The target is a response regulator from Lactobacillaceae, possibly just one domain of it, and the binder is a nanobody. The site is a short, partly hydrophobic helix, together with the loops and strand beside it. Every structure and outcome we will look at comes from a model's prediction, and none from an experiment.

Here is the target: MFPIYLLEDDSKQRANFAAIIKNTIMIHDLAMGLICETDNSQTLMNFVDQTHQGLFFLDMQIGKQKDEGLSTAMKIREQIVGAQIVFITTHDELSILTLERKVSPLDYILKDKGLDNIKQNIIEDILKVNDLLKSDEYKRENMFNYHIGTQYYSIPISEIIYLSTSKLNPHRVTLITKTKRPNLSAI

And here is the starting nanobody: QVKLEESGGGLVQAGGSLRLSCAASGRTISDLAMGWFRQTPGKERELVAAINPGGTLTHYADSVKGRFTISRDNAKSTVYLQMNSLKPEDTAVYYCAANDLSTKLFYWGPGTQVTVSS

Predicted structure:
């Protein structure tokens, strides 16, 4: 199940966005879940320490700090390189800061364009992430698995140059890849 | 495509004032977030000021609050940085930047030198 997280300090808006997310998951039968909906950036970060992926919907302003969400996004990016980050905010002046902070968000949704616009953009972003996940599943299904002793390895089939047997050691198989990998030894 | 070009840099005495301009061409800036960055040799670029497309919201670095004012004239496709009470620490190359919120693209100007002498 792919995790979705929501950080928004306004309780009414948080409930509205959470409902949009949950309804999108249900309507499209997505292998996703809204794991955290909170007004507290530290509560969100507690989940980040335990995950390697996610879609994060962040307000820029939490409490009186109008760039708290940006700071949270920086911490997420440092720990999860492939994190998908979407800002939902009234602060369209702060989009410039995402460049300085190297956040590279998936989207920047403006609250002042109305709830219908926010809803449509949330739905589109969830579906875009789902499409990326399907592409990654396809790549993983085209993997070659092998082990050397007790060490288990997996490489893309596209990385395999050849497999060969040795006349001197007929129970040994040599695996050559485009990048240097430990050779496979058959028992 | 947006092309940005800064002007108004130069040498000024500490306590003096300068006004930087950033002229945009290729499209209107009415849908772009705009900002000013600065960079000293050996340091990373830092944000100085940012302004939303409508001109109603601004953001300033703590080091320039109360001294610098960002503004925009969408009819002239121009963004300004009014710099007052200049300090030697404000010496840097100043860059204009734009962000298209719909495409997520960022655009940079080539920069203009500001030198504040003691």

Numbering runs sequentially along each chain, without an antibody scheme, and mutations are always in the binder. At the start, the binder's framework residues F37 and L47 and its CDR3 residues N99 and F106 meet the target's helix, S95 to R101. CDR2 faces the target's loop around D92, while CDR3 also reaches the target's strand at D107, Y108 and L110.

## Mutant 1: G35I and N52Y

Judged against the starting design, G35I with N52Y confers greatly diminished predicted binding. In CDR1, G35 only grazes the target's I96, while N52 in CDR2 hydrogen-bonds to the target's D92 and lies against E93. The mutant cannot be placed reliably, perhaps because the larger side chains lack room.

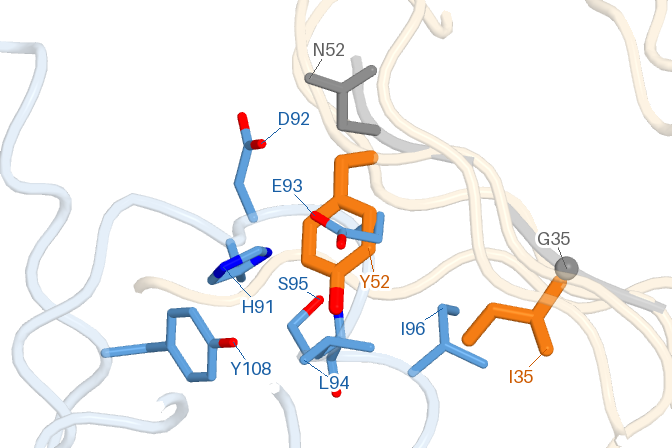
G35I and N52Y on the earlier pose near the target's D92 and I96, with old side chains gray, new ones orange and target residues blue. Each close-up shows one of several predicted models, with close polar atoms joined by dashes; the description keeps to bonds found in a majority of the models.

## Mutant 2: A50E and H59W

A50E with H59W, both in CDR2, is a predicted gain for binding. The alanine hardly reaches the target, but in a shifted pose E50 hydrogen-bonds to the target's backbone at S95, I96 and L97. The first turn of a helix has unpaired NH groups, so the carboxylate plausibly caps it. W59 keeps the histidine's contact with the target's L97 but loses K66 and L94. We carry both mutations forward.

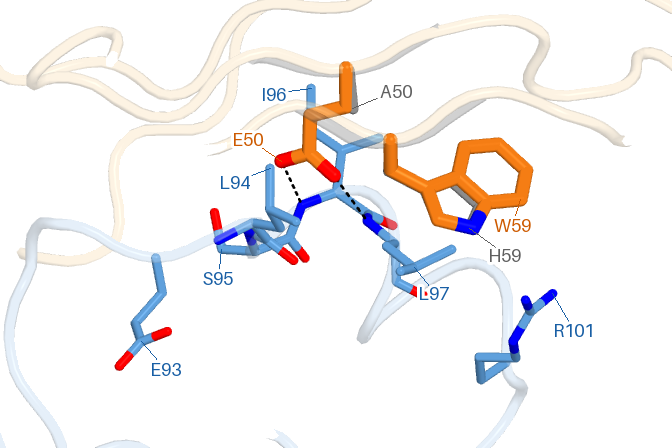
A50E and H59W beside the target's S95, I96 and L97, with the old binder laid onto the new pose.

## Mutant 3: N99R and K104L

The CDR3 mutations N99R and K104L severely compromise predicted affinity. In the best design so far, N99 hydrogen-bonds to the target's S95 and rests against I96, and K104 forms a salt bridge with the target's D107. With both replaced, no dependable complex emerges, and we cannot separate their effects.

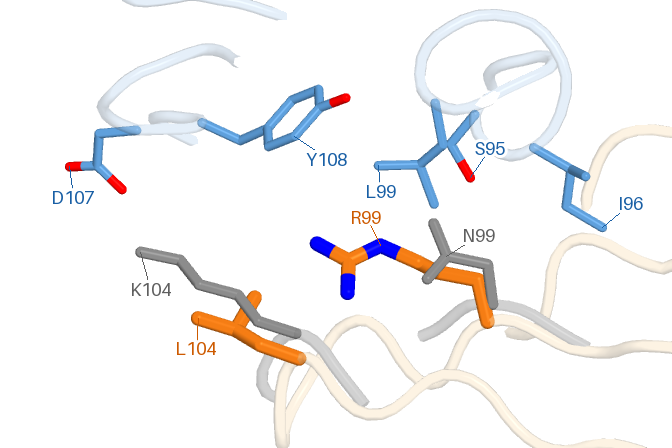
N99R and K104L on the earlier pose, near the target's S95 and D107.

## Mutant 4: E50Y and N52H

After E50Y and N52H, the binder is expected to bind far more loosely. These CDR2 positions supply hydrogen bonds to the target's helix backbone and to its D92, respectively. The mutant finds no convincing placement; its rings may be too bulky, and tyrosine has no charge to offer the helix.

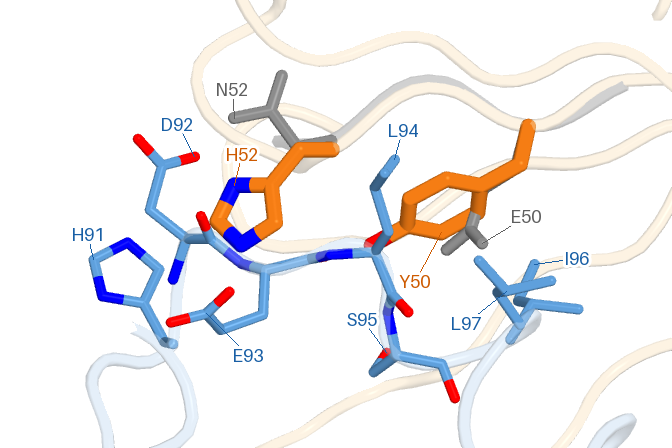
E50Y and N52H on the earlier pose, near the target's D92, S95 and I96.

## Mutant 5: D31N and T58V

The predicted outcome of D31N with T58V is essentially no change. In CDR1, N31 gains a hydrogen bond to the target's H91, which the aspartate only brushes. In CDR2, position 58 stays at the fringe of the target's L94. An extra hydrogen bond evidently need not help, and neither mutation is kept.

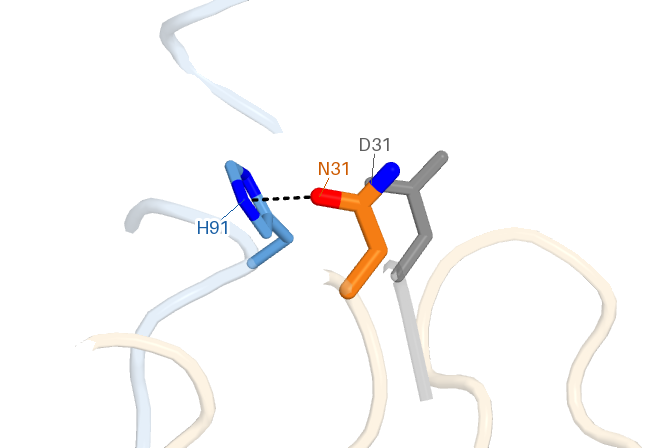
D31N beside the target's H91.

## Mutant 6: N99Q and S102P

N99Q with S102P versus the best design so far: a large predicted advantage to the existing design. In CDR3, S102 only skims the target's L110, while N99 hydrogen-bonds to the target's S95. The mutant's position is uncertain. Glutamine may overreach that bond, or proline may distort the loop.

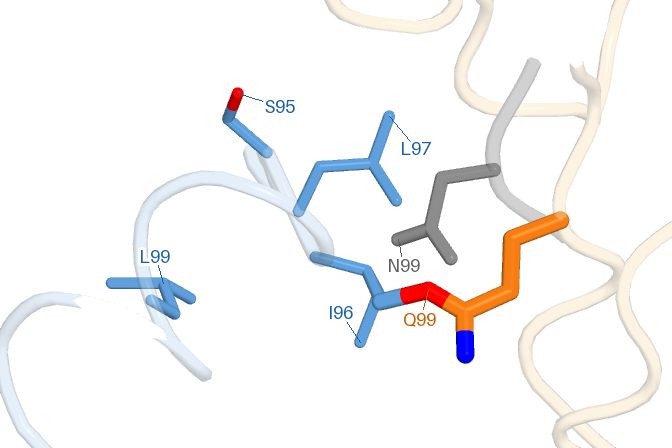
N99Q near the target's S95 and I96.

## Mutant 7: E50A and K104G

Against the best design so far, E50A with K104G confers much weaker predicted binding. It removes both the glutamate at the target's helix and the lysine paired with the target's D107. No reliable complex is found, and either loss could be responsible.

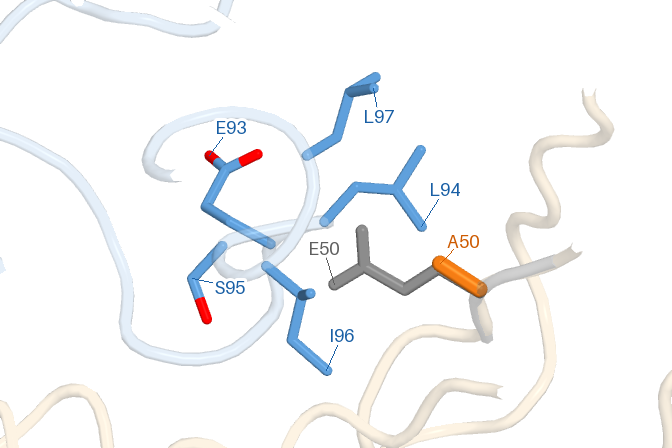
E50A on the earlier pose, near the target's S95, I96 and L97.

## Mutant 8: P53I and L57W

P53I with L57W is a large predicted loss for binding. In CDR2, I53 keeps the proline's contact with the target's H91 but loses D92, while W57 extends from the target's L94 to K66 and E93. The binder's N52 also comes away from the target's E93. Proline may be holding the loop in a useful shape, though the contacts hardly explain so large a drop.

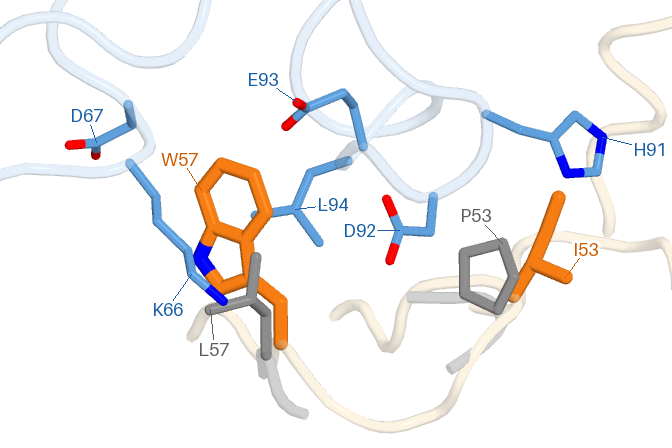
P53I and L57W near the target's K66, H91, D92 and L94.

## Mutant 9: A33L, E50D and T58S

Together, A33L, E50D and T58S sharply reduce predicted affinity. In CDR1, A33 sits against the target's I96, where leucine may be too large. Aspartate keeps the charge of E50 but may fall short of the target's helix backbone, and T58 has little contact to lose. These remain guesses, since the mutant cannot be positioned with confidence.

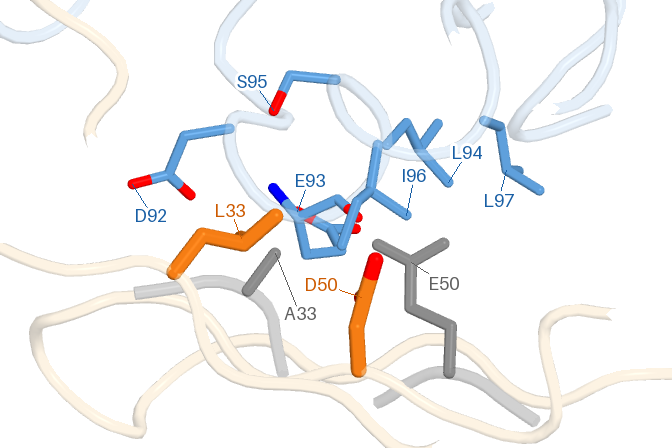
A33L and E50D near the target's S95, I96 and L97.

## Mutant 10: L57K, W59Y and K104L

After L57K, W59Y and K104L, the binder is expected to bind tighter. The pose shifts, and K57 trades the leucine's contact with the target's L94 for a salt bridge with D92, a hydrogen bond to the T90 backbone and contact with E93. A positive charge plausibly suits this acidic loop. Y59 covers the target's L94 as well as L97.

L104 gives up the salt bridge and lies against the target's P105 and D107. So that bridge is dispensable here, which points suspicion at N99R in mutant 3. All three mutations go forward, with the credit shared.

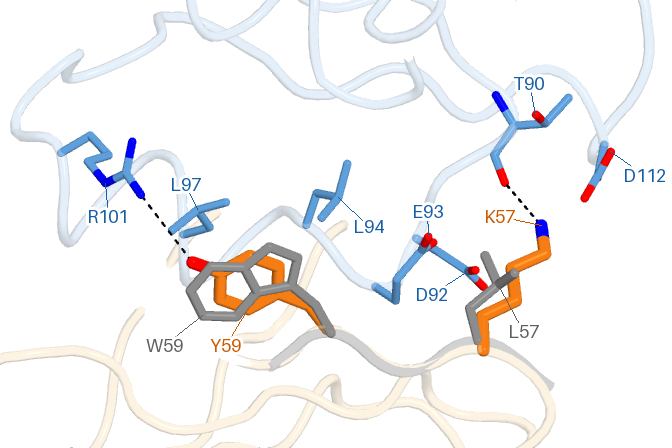
L57K and W59Y near the target's T90, D92, L94 and L97, with the old binder laid onto the new pose.

## Mutant 11: N52G and L101I

The predicted outcome of N52G with L101I is an improvement. In CDR3, I101 keeps the leucine's contacts with the target's S95 and Y108 and adds D92 and L110, suggesting a better fit. In CDR2, glycine surrenders the asparagine's hydrogen bond to the target's D92, and K57 loses its salt bridge, but the backbone of the binder's G54 now bonds to that aspartate. Glycine may let the loop settle differently. Both mutations are kept.

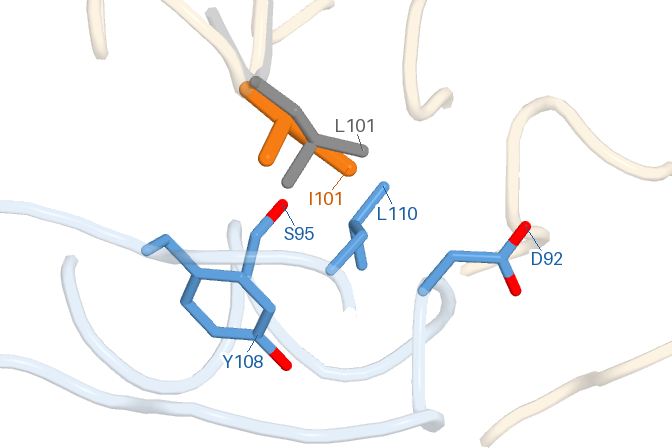
L101I among the target's D92, S95, Y108 and L110.

## Mutant 12: E50V and I101W

E50V with I101W versus the best design so far: the mutant falls far behind in predicted binding. Valine cannot make the glutamate's hydrogen bonds to the target's helix, and tryptophan may crowd the space isoleucine fills beside the target's Y108. No trustworthy placement results.

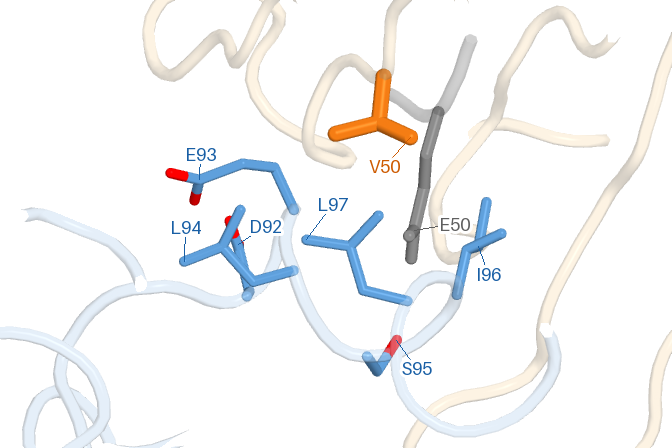
E50V near the target's S95, I96 and L97.

## Mutant 13: E50A, Y59H and L104K

Restoring starting residues through E50A, Y59H and L104K confers greatly diminished predicted binding. H59 still meets the target's L94 and L97 and adds K66. K104 regains its salt bridge with the target's D107, though close to the like-charged K128. A50 loses the hydrogen bonds to the target's helix, plausibly the main cost.

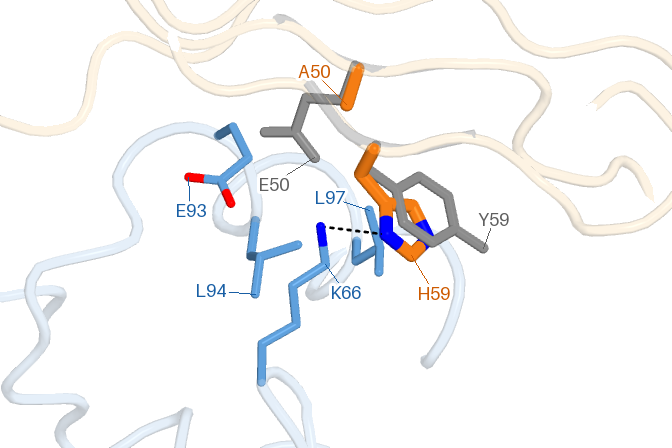
E50A and Y59H near the target's E93, L94 and L97, with the old binder laid onto the new pose.

## Mutant 14: E50A and I101L

E50A with I101L is a heavy loss for predicted binding. Again the helix cap disappears, and L101 retains only the target's Y108 from the isoleucine's partners. A new salt bridge between the binder's K57 and the target's D112 does not make up the difference.

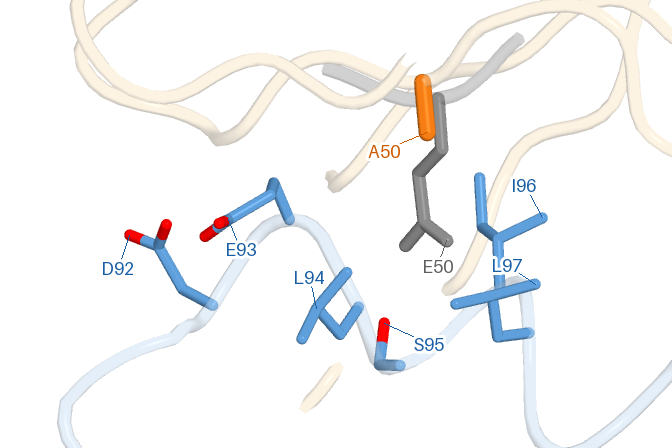
E50A near the target's E93, S95, I96 and L97.

## Mutant 15: T58S and Y59F

The T58S and Y59F mutations leave predicted affinity about the same. S58 loses the threonine's backbone hydrogen bond to the target's K66, while F59 covers the target's L94 and L97 just as tyrosine does. The ring seems to matter more than its hydroxyl. We stay with the best design so far.

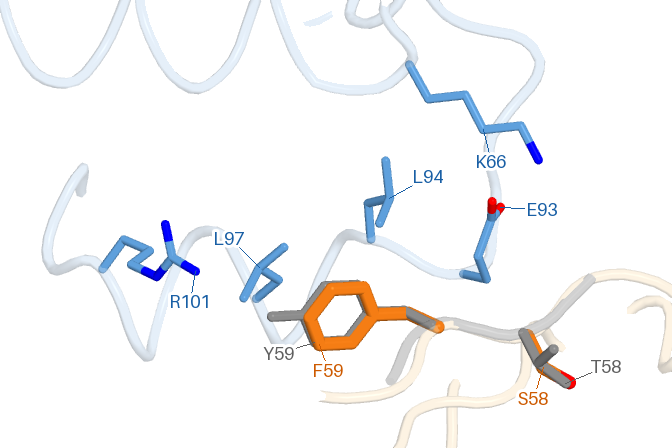
T58S and Y59F near the target's K66, L94 and L97.

## Mutant 16: I101W and S102R

After I101W and S102R, the binder is expected to bind much more loosely. W101 keeps the target's Y108 and L110 but loses D92 and S95. Replacing a serine that hardly touches the target, R102 brings positive charge near the target's K113. Elsewhere, the binder's E44 loses its salt bridge with the target's K102. Poor fit and repulsion could both contribute.

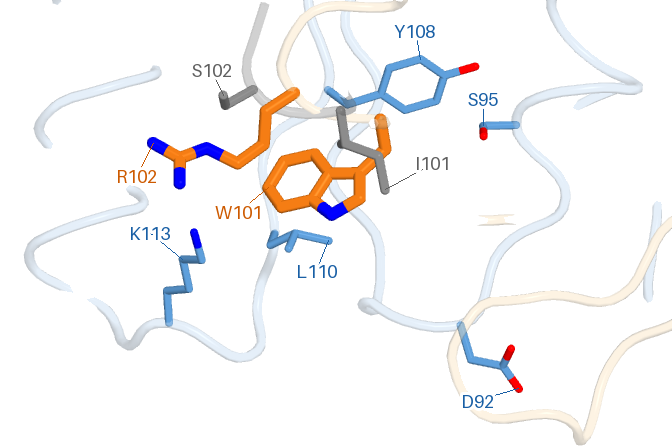
I101W and S102R near the target's Y108, L110 and K113.

## Mutant 17: G52H and K57Y

The predicted outcome of G52H with K57Y is a large loss. The binder adopts a different pose, in which H52 hydrogen-bonds to the target's L94 backbone and touches I96. Y57 meets the target's H91, abandoning the lysine's partners, T90 and E93. These rings may not fit the previous arrangement.

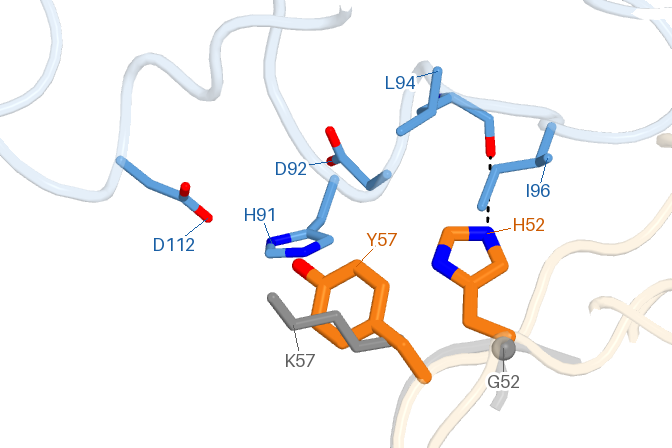
G52H and K57Y near the target's H91, L94 and I96, with the old binder laid onto the new pose.

## Mutant 18: A33L, K57G and Y59M

A33L, K57G and Y59M versus the best design so far: a wide predicted margin for the existing design. The mutations add bulk against the target's I96, remove the lysine that bonds to its T90, and take the ring off its L94 and L97. The complex is too uncertain to tell which matters most.

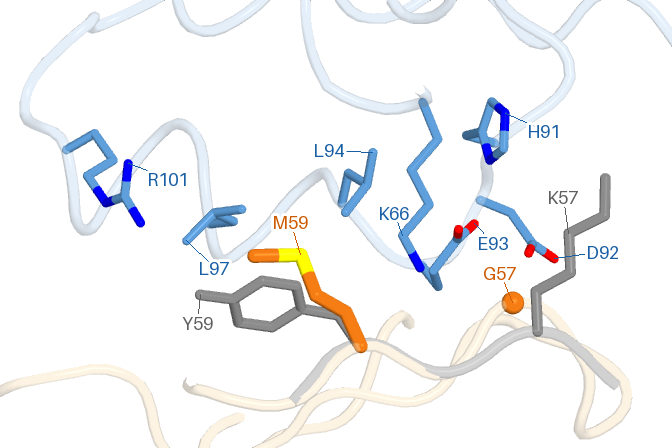
K57G and Y59M on the earlier pose, near the target's E93, L94 and L97.

## What this target wants

The best design overall is mutant 11, which differs from the start by A50E, N52G, L57K, H59Y, L101I and K104L. Its interface is modelled with confidence, and its predicted binding is far better than the starting design's.

Here is its sequence: QVKLEESGGGLVQAGGSLRLSCAASGRTISDLAMGWFRQTPGKERELVAEIGPGGTKTYYADSVKGRFTISRDNAKSTVYLQMNSLKPEDTAVYYCAANDISTLLFYWGPGTQVTVSS

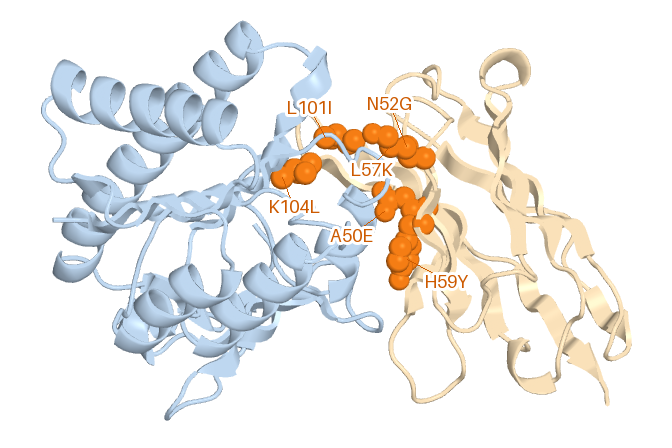
The final complex, with the target pale blue, the binder pale orange and side chains that differ from the start as orange spheres.

The predictions favor a binder that caps the target's helix and covers its hydrophobic face. Glutamate at binder position 50 supplies the cap, and every mutant replacing it fares far worse, though always alongside other mutations. The binder's A33, F37, L47 and F106 surround the target's I96, with an aromatic ring at 59 over the target's L94 and L97.

Toward the target's acidic loop, the predictions favor glycine at binder position 52, proline at 53 and lysine at 57. In CDR3, they favor asparagine at 99 for the target's S95, isoleucine at 101 against its Y108 and L110, and leucine at 104 beside its P105. Binder positions 31 and 58 appear more forgiving.

What the predictions disfavor is mostly bulk: larger side chains at binder positions 33 and 99, rings at 52 and 57, and tryptophan at 101, along with positive charge at 102 near the target's K113. Because these were all tried in combination, each is a caution about a position whose individual effect remains uncertain.